The target was a DUF3263 domain-containing protein from an Acidimicrobiaceae bacterium.

Target sequence: MGRLTGHTRCVALSKMEMSLIEFERTWWADDQPKDSAIADQFSLTTAEYYEQLHALIDSDEALEHDPLVVRRLRRMRDRRRRERFGEIADSSGS

Starting nanobody, numbered sequentially along the chain: DVQLVESGGGLVQAGGSLGLSCAASGTISEDYAAGWYRQAPGKQREMVATSEDPDTIYYADSAKGRFTISRDNAKNTVYLQMNSLKPEDTAVYYCNYKDMPSIEDYYNYWGQGTQVTVSS

Folding the sequences together gives this model.
């Protein structure tokens, strides 16, 4: 009985969470508006999608899974902080 | 207000080479994806090659091994080197920039397109 058990931390992302990261890694390469692709792939509204994405990118498991995508997403979030979201909600693009 | 300045394109014989470039002017964030798409007569527009940074690059299967995308982030310029051209590569080639200043917002810019014609 020579192996560790129990408390070794693993990257334990759900299947949905892994799919969100994969989508963020690849969506920009397709010729499809992002919100249409979100609806097609996840059956989520844009708002539901981003609520889940914001929660996901704060996790250590997500960072370990795909450091480049998660660091990019954190940078993009931190850059804006959505200072203008309350006054320009209708200006979000396609 | 980003403006794209494309150069390249033209007529080339099969087996030949051609280089495209596209520079974005105006304000663009540090996070953008840029690349090339093409549309042949009677077909849907398709991705050819795209880049988020030097290490995050995607090629269509039809382009792999023949085309090379590169970018100069200091100049906000993306290039497509096309080698071993085939008549099937004949299309209008469009540069595309997806500027991503935030997680939820992106701005999609397209060039006017440049004709690439590969004669047999």
């Amino acid at each position: 009985m020579g192996r560790l058990t129990g408390h070794t931390r693993c990257v334990a992302l759900s299947k949905m969470e892994m799919s969100l990261i994969e989508f963020e890694r690849t969506w920009w390469a397709d010729d499809q508006p992002k919100d249409s692709a979100i609806a097609d792939q996840f059956s989520l509204t844009t708002a539901e999608y981003y609520e889940q994405l914001h929660a996901l990118i704060d996790s250590d498991e997500a960072l370990e899974h795909d450091p480049l995508v998660v660091r990019r997403l954190r940078r993009m979030r931190d850059r804006r902080r959505r200072e203008r979201f309350g006054e320009i909600a209708d200006s979000s693009g396609s | 207000d980003v403006q794209l300045v494309e150069s390249g394109g033209g007529l080339v014989q099969a087996g030949g080479s051609l280089g495209l470039s596209c520079a974005a002017s105006g304000t663009i964030s540090e996070d953008y994806a840029a690349g090339w798409y093409r549309q042949a007569p009677g077909k849907q527009r398709e991705m050819v090659a795209t880049s988020e940074d030097p290490d995050t690059i995607y090629y269509a299967d039809s382009a792999k091994g023949r085309f090379t995308i590169s970018r100069d982030n200091a100049k906000n310029t993306v290039y497509l080197q096309m080698n071993s051209l085939k008549p099937e590569d004949t299309a209008v080639y469009y540069c595309n920039y997806k500027d991503m200043p935030s997680i939820e917002d992106y701005y999609n810019y397209w060039g006017q397109g440049t004709q690439v014609t590969v004669s047999s």

Every structure and outcome here was predicted by computation, not measured in a laboratory.

The first step paired p.Ser29Ile with p.Ser51Thr, and predicted affinity sank far below that of the starting design, which remained the incumbent. The binder's Ser29 (CDR1) had only grazed target Arg79, and its Ser51 (CDR2) only grazed target Trp28. Such slight contacts did not explain why the variant could not be placed reliably.

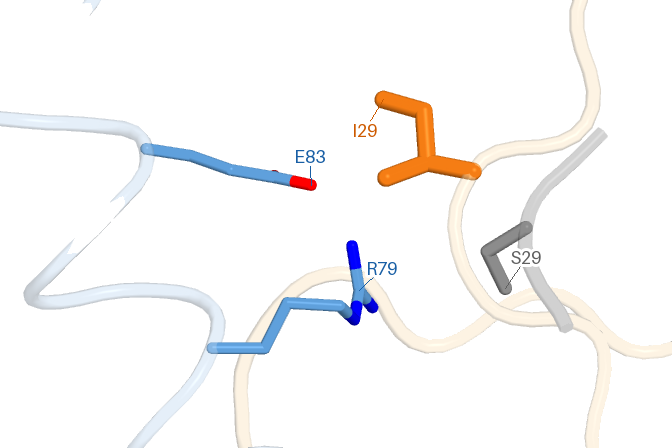
Close-up of p.Ser29Ile with target Arg79 and Glu83, showing the old side chain in gray, the new in orange and target residues in blue. Only one of the repeated predictions is pictured each time, with dashes for its possible hydrogen bonds; the discussion ignores those that don't recur across predictions.

Swapping in p.Pro101Tyr and p.Tyr106Leu, both in CDR3, left a much weaker predicted binder with no dependable pose. Pro101 had made a backbone hydrogen bond to target Arg79, while Tyr106 lay against target Trp27 and Lys34 and hydrogen-bonded to the latter's backbone. Leucine offers neither ring nor hydroxyl, a plausible cost, though either mutation could have been responsible.

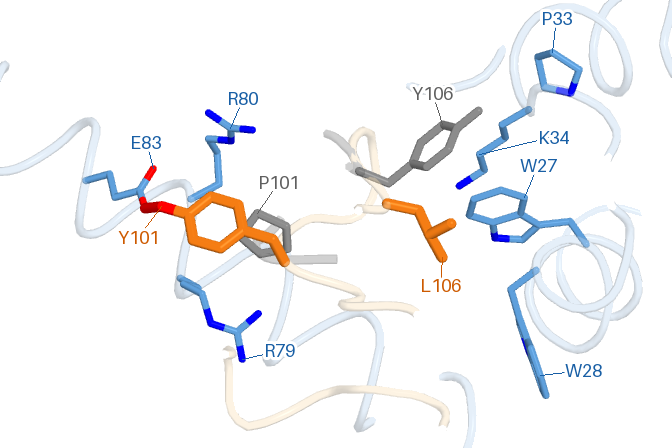
Close-up of p.Tyr106Leu and p.Pro101Tyr with target residues including Trp27, Lys34 and Arg79.

The variant carrying p.Tyr58Asp and p.Ile103Ser behaved in the model as a badly compromised binder. Tyr58 (CDR2) had hydrogen-bonded to target Arg25 and rested on Trp28; Ile103 (CDR3) had nestled among target Leu53, His54, Leu73, Met76 and Arg77. Small polar replacements probably gave up too much nonpolar surface, and no convincing complex emerged.

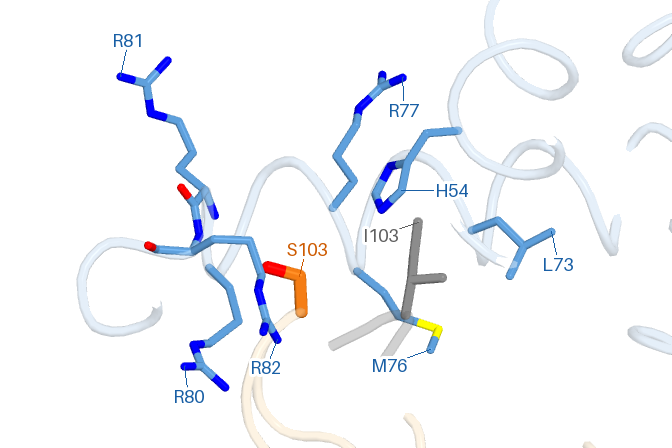
Close-up of p.Ile103Ser, laid onto the earlier design's pose, with target residues including His54, Leu73, Met76 and Arg77.

With p.Ser29Gln, p.Glu30Gln and p.Ile103Trp, computed affinity fell far below the incumbent's, and the binding mode became uncertain. Neutralizing the binder's Glu30 (CDR1) removed the charge behind its salt bridge to target Arg79, and tryptophan may have been too large for the space Ile103 filled. Their separate effects were unknown.

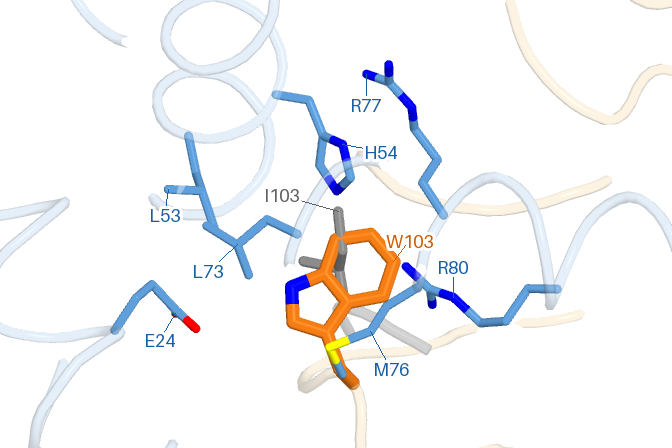
Close-up of p.Ile103Trp with target residues including Leu53, His54, Leu73 and Met76.

Introducing p.Ser29Asp, p.Ser51Val and p.Lys98Tyr left the binder far weaker in prediction, without a trustworthy pose. Unlike the two peripheral serines, Lys98 (CDR3) had lain along target Trp27 and Trp28 and hydrogen-bonded to the Trp28 backbone. A rigid ring may not reproduce that pairing of flexible hydrocarbon chain and charged tip.

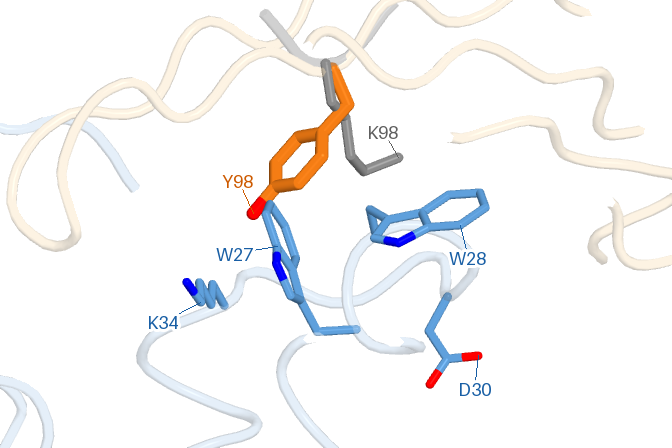
Close-up of p.Lys98Tyr, laid onto the earlier design's pose, with target Trp27, Trp28, Asp30 and Lys34.

The p.Pro54Asp, p.Tyr58Phe and p.Met100Leu variant was modelled as an improved binder and became the incumbent. Phe58 gave up tyrosine's hydrogen bonds to target Arg25 but packed against Arg25, Thr26, Trp28 and Ala29, suggesting that the ring mattered more than the hydroxyl. In CDR3, Leu100 kept methionine's contact with target Trp27 but not its backbone bond to Arg79, and Ile103 gained a backbone bond to target Lys34. Binder position 54 (CDR2) had no persistent contact before or after. No single mutation could be credited.

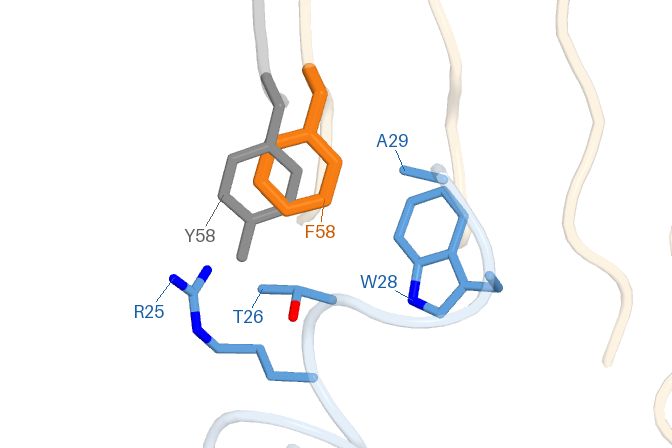
Close-up of p.Tyr58Phe with target Arg25, Thr26, Trp28 and Ala29.

Next came p.Ser29Pro and p.Ser51Asp, whose predicted affinity dropped far beneath the new incumbent's. The variant had no reliable placement, although both serines had merely brushed the target. Proline restricts the backbone and aspartate adds charge, so disturbed loop shapes were possible, but the contacts offered no explanation.

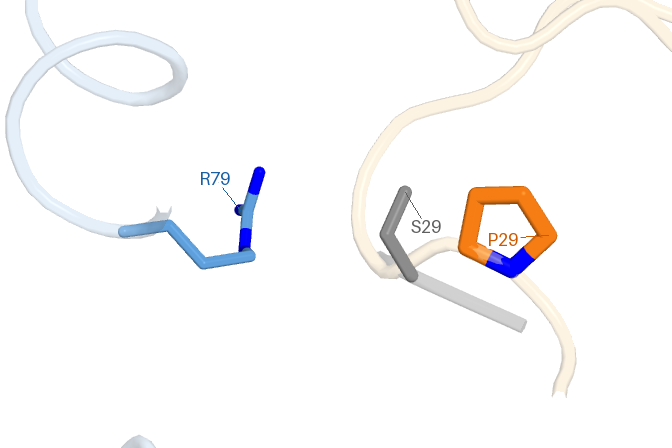
Close-up of p.Ser29Pro, laid onto the earlier design's pose, with target Arg79.

Swapping in p.Ser102Gln and p.Ile103Ser produced a much weaker computed binder that the model could not position with confidence. Ser102 had sat against target Arg80, and Ile103 now against target Tyr50, Leu73 and Arg77. Together with the earlier serine and tryptophan variants, this suggested that position 103 needed a medium-sized hydrophobe, though it was never changed alone.

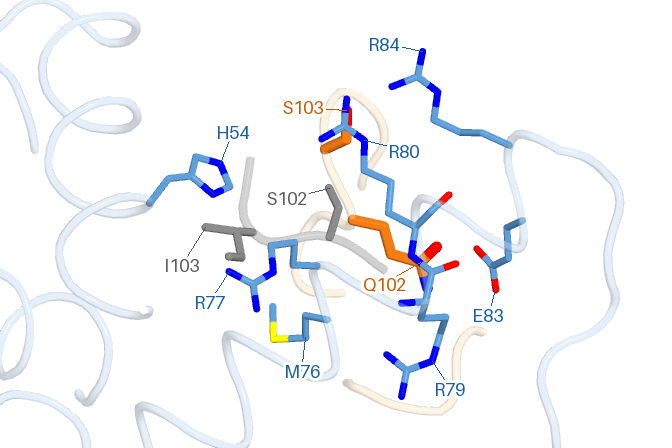
Close-up of p.Ile103Ser and p.Ser102Gln, laid onto the earlier design's pose, with target residues including Met76, Arg77 and Arg80.

The variant with p.Glu52Gln and p.Pro101Leu behaved as a better binder in the prediction, and both mutations were carried forward. Gln52 (CDR2) lost glutamate's salt bridge to target Arg72 but still packed against Arg72 and Trp28, so that charge appeared dispensable. Pro101 had by then only skimmed target Met76 and Arg79, whereas Leu101 restored the backbone hydrogen bond to Arg79, perhaps because leucine freed the loop to adjust.

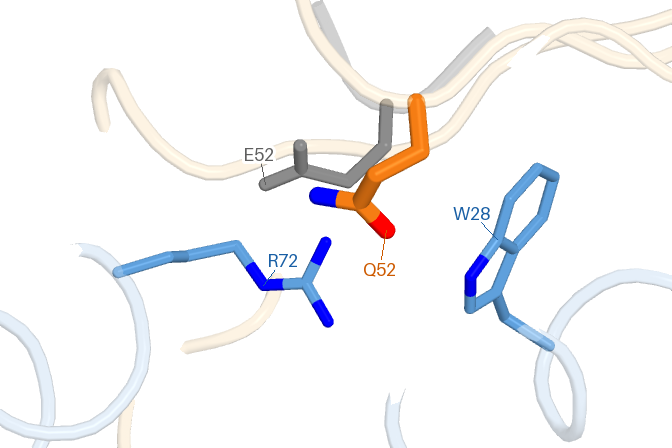
Close-up of p.Glu52Gln with target Trp28 and Arg72.

For p.Ser51His with p.Tyr106Trp, expected affinity sank far below the incumbent's, and no credible pose remained. Tryptophan kept an aromatic ring at binder position 106 but was larger and lacked the hydroxyl, so it may have fitted poorly against target Trp27 and Lys34. Histidine also added bulk where Ser51 had scarcely met target Trp28.

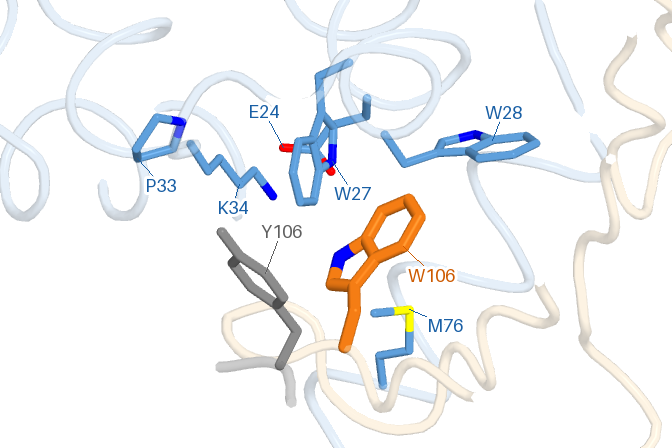
Close-up of p.Tyr106Trp with target residues including Trp27, Pro33 and Lys34.

Substituting p.Ser29Thr and p.Phe58Ile left a far weaker predicted binder. Ile58 still reached target Thr26 and Trp28 but lost Arg25 and Ala29, and Thr29 lost serine's faint contact with target Arg79. The shrunken footprint suggested that this patch preferred a broad, flat ring to a branched aliphatic side chain.

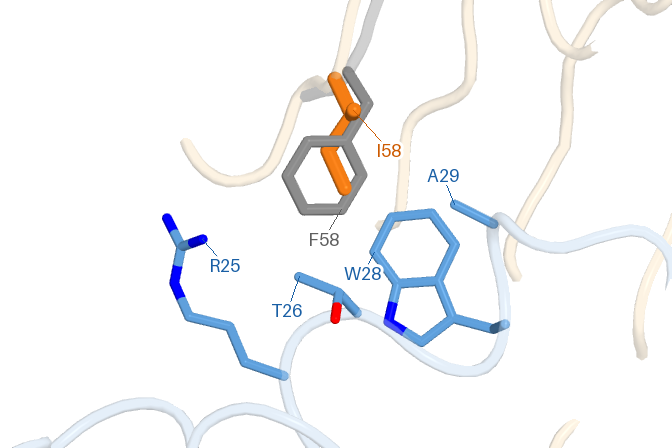
Close-up of p.Phe58Ile with target Arg25, Thr26, Trp28 and Ala29.

The p.Lys98Leu and p.Tyr106Ile variant was modelled as a severely compromised binder of uncertain placement. Both original residues had combined packing on target Trp27 with a hydrogen bond to the target backbone, Lys98 at Trp28 and Tyr106 at Lys34. Purely hydrocarbon side chains cannot make such bonds, which may have contributed.

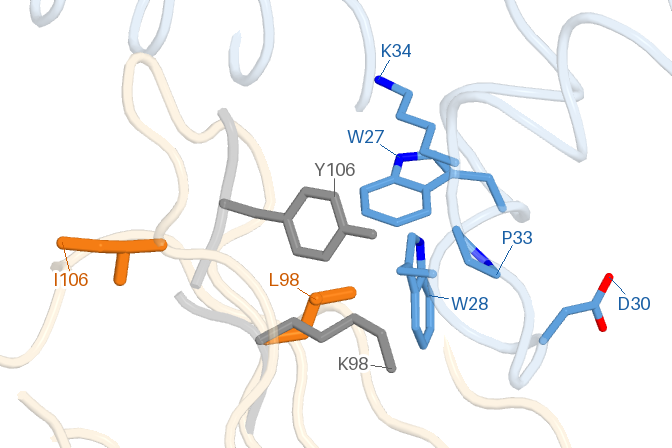
Close-up of p.Lys98Leu and p.Tyr106Ile, laid onto the earlier design's pose, with target residues including Trp27, Trp28 and Lys34.

With p.Thr50Asn, p.Ser51Met and p.Ser102Pro, predicted affinity fell steeply, again without a dependable pose. The binder's Thr50 (CDR2) had leaned on target Trp28, and its Ser102 on target Arg80. Asparagine lacks threonine's methyl group, methionine is much longer than serine, and proline could have bent CDR3 beside Ile103; any of these might have mattered.

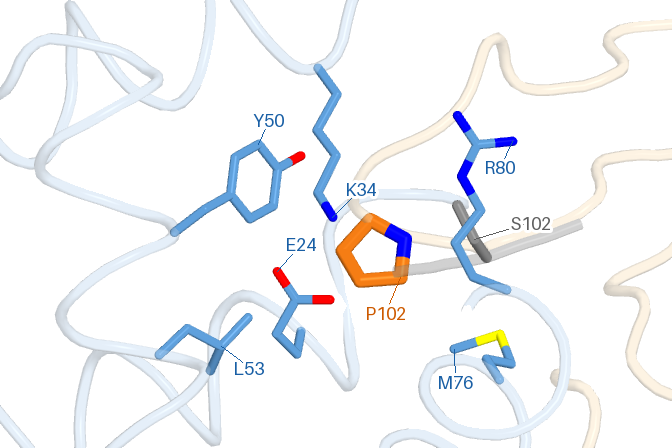
Close-up of p.Ser102Pro, laid onto the earlier design's pose, with target residues including Tyr50, Met76 and Arg80.

Swapping in p.Ile28Leu and p.Tyr107Val gave a stronger predicted binder, which took over as the incumbent. Neither binder position, 28 in CDR1 or 107 in CDR3, touched the target consistently before or after. The contacts therefore did not explain the gain, and an effect on loop conformation was only a guess.

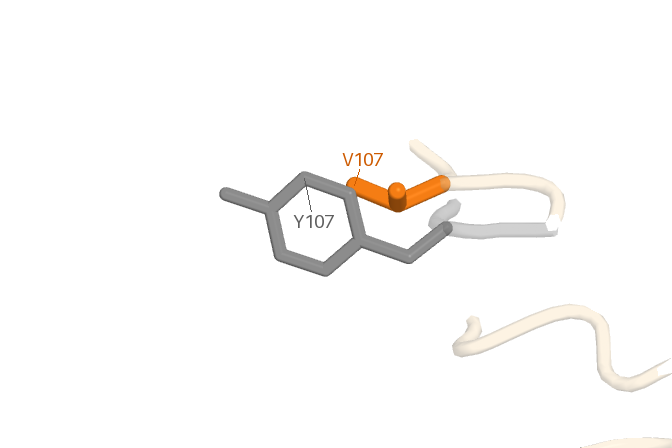
Close-up of p.Tyr107Val, with no target residue near enough to be drawn.

The variant bearing p.Ala34Met and p.Asp55Gly behaved as a much poorer binder in the model. Neither position (CDR1 and CDR2, respectively) held a lasting target contact, yet the pose shifted. The binder's Leu100, Leu101 and Ile103 gained packing on target Trp28, Arg79 and Trp27, respectively. However, its Asp31 lost target Met76 and the salt bridge to Arg79, and its Gln52 lost packing on target Arg72. Those losses apparently outweighed the gains.

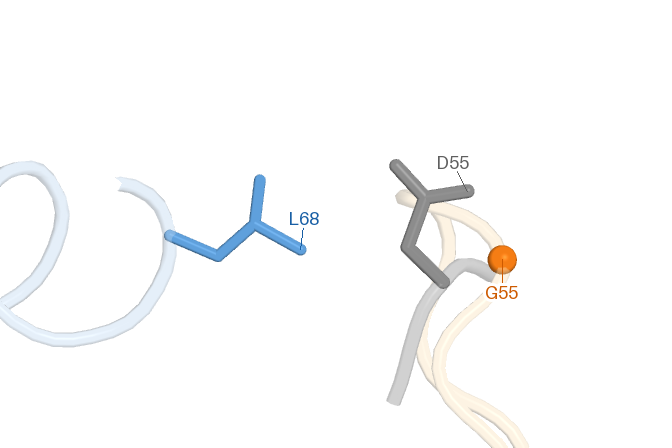
Close-up of p.Asp55Gly with target Leu68.

The computed affinity of the p.Glu30Thr and p.Ser51Ile variant lay far below the incumbent's. Glu30 had by then only skirted target Arg75 and Arg79; Thr30 made no regular contact, while Ile51, like serine, just grazed target Trp28. The binder's Thr50 picked up target Ala29, target Met76 passed from binder Asp31 to Ile103, and Ser102 lost target Arg80. Removing an acid near the arginines may have hurt, but these modest changes hardly explained so large a drop.

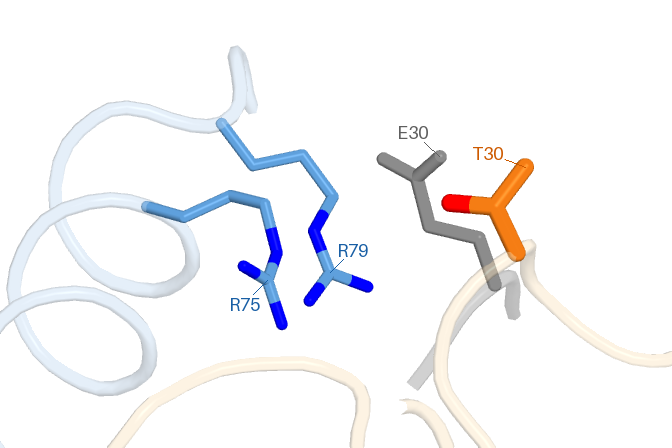
Close-up of p.Glu30Thr with target Arg75 and Arg79.

Introducing p.Ser51Val, p.Thr56Arg and p.Leu101Phe left a far weaker predicted binder with no settled pose. Thr56 (CDR2) had packed on target Trp28, and arginine brought length and positive charge toward an arginine-rich surface. Phe101 might have disturbed leucine's backbone bond to target Arg79, and Ser51 was again replaced, so the cause remained open.

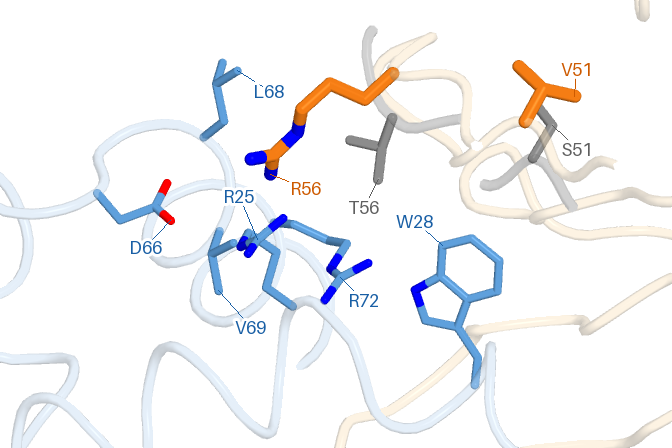
Close-up of p.Thr56Arg and p.Ser51Val with target residues including Trp28, Leu68 and Arg72.

The best design overall carried p.Ile28Leu, p.Glu52Gln, p.Pro54Asp, p.Tyr58Phe, p.Met100Leu, p.Pro101Leu and p.Tyr107Val. It was predicted to bind far better than the starting design, with a confidently modelled interface in which Gln52 hydrogen-bonded to target Arg72 and Leu100 had regained the backbone bond to target Arg79.

Its sequence: DVQLVESGGGLVQAGGSLGLSCAASGTLSEDYAAGWYRQAPGKQREMVATSQDDDTIFYADSAKGRFTISRDNAKNTVYLQMNSLKPEDTAVYYCNYKDLLSIEDYVNYWGQGTQVTVSS

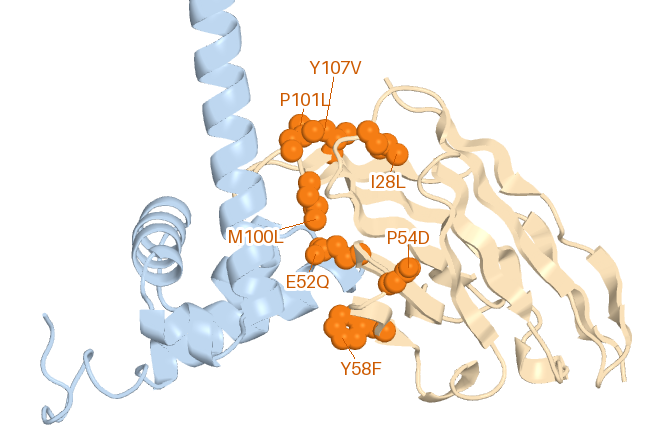
The whole final complex, with the target pale blue, the binder pale orange and side chains that differ from the start as orange spheres.

The predictions favored a binder that enclosed target Trp27 and Trp28. Around Trp28, that meant compact side chains at binder positions 33, 50 and 56, glutamine at 52 and a flat ring at 58. Against Trp27, it meant leucine at 100, with Lys98 and Tyr106 supplying both packing and hydrogen bonds. Binder position 103 appeared to need a medium-sized hydrophobe against target Tyr50, His54, Leu73 and Arg77, with a small Ser102 beside it and Leu101 bonding through its backbone to target Arg79.

The favored design also kept polar contacts that were never mutated directly. Binder Asp31 formed salt bridges with target Arg75 and Arg79, and binder Glu104 hydrogen-bonded to target His54. In the framework, Arg45 and Trp110 met the target's own Asp31, and Tyr37 bonded to the backbone of target Ala29.

The predictions disfavored variants that removed the ring at 58, replaced Lys98 or Tyr106, put serine or tryptophan at 103, or neutralized Glu30. Every variant that altered the binder's Ser29 or Ser51 also fared much worse, despite their minimal contact, as did the one changing Ala34 and Asp55. Because mutations always came in groups, these preferences were inferences, and single substitutions would be needed to separate them.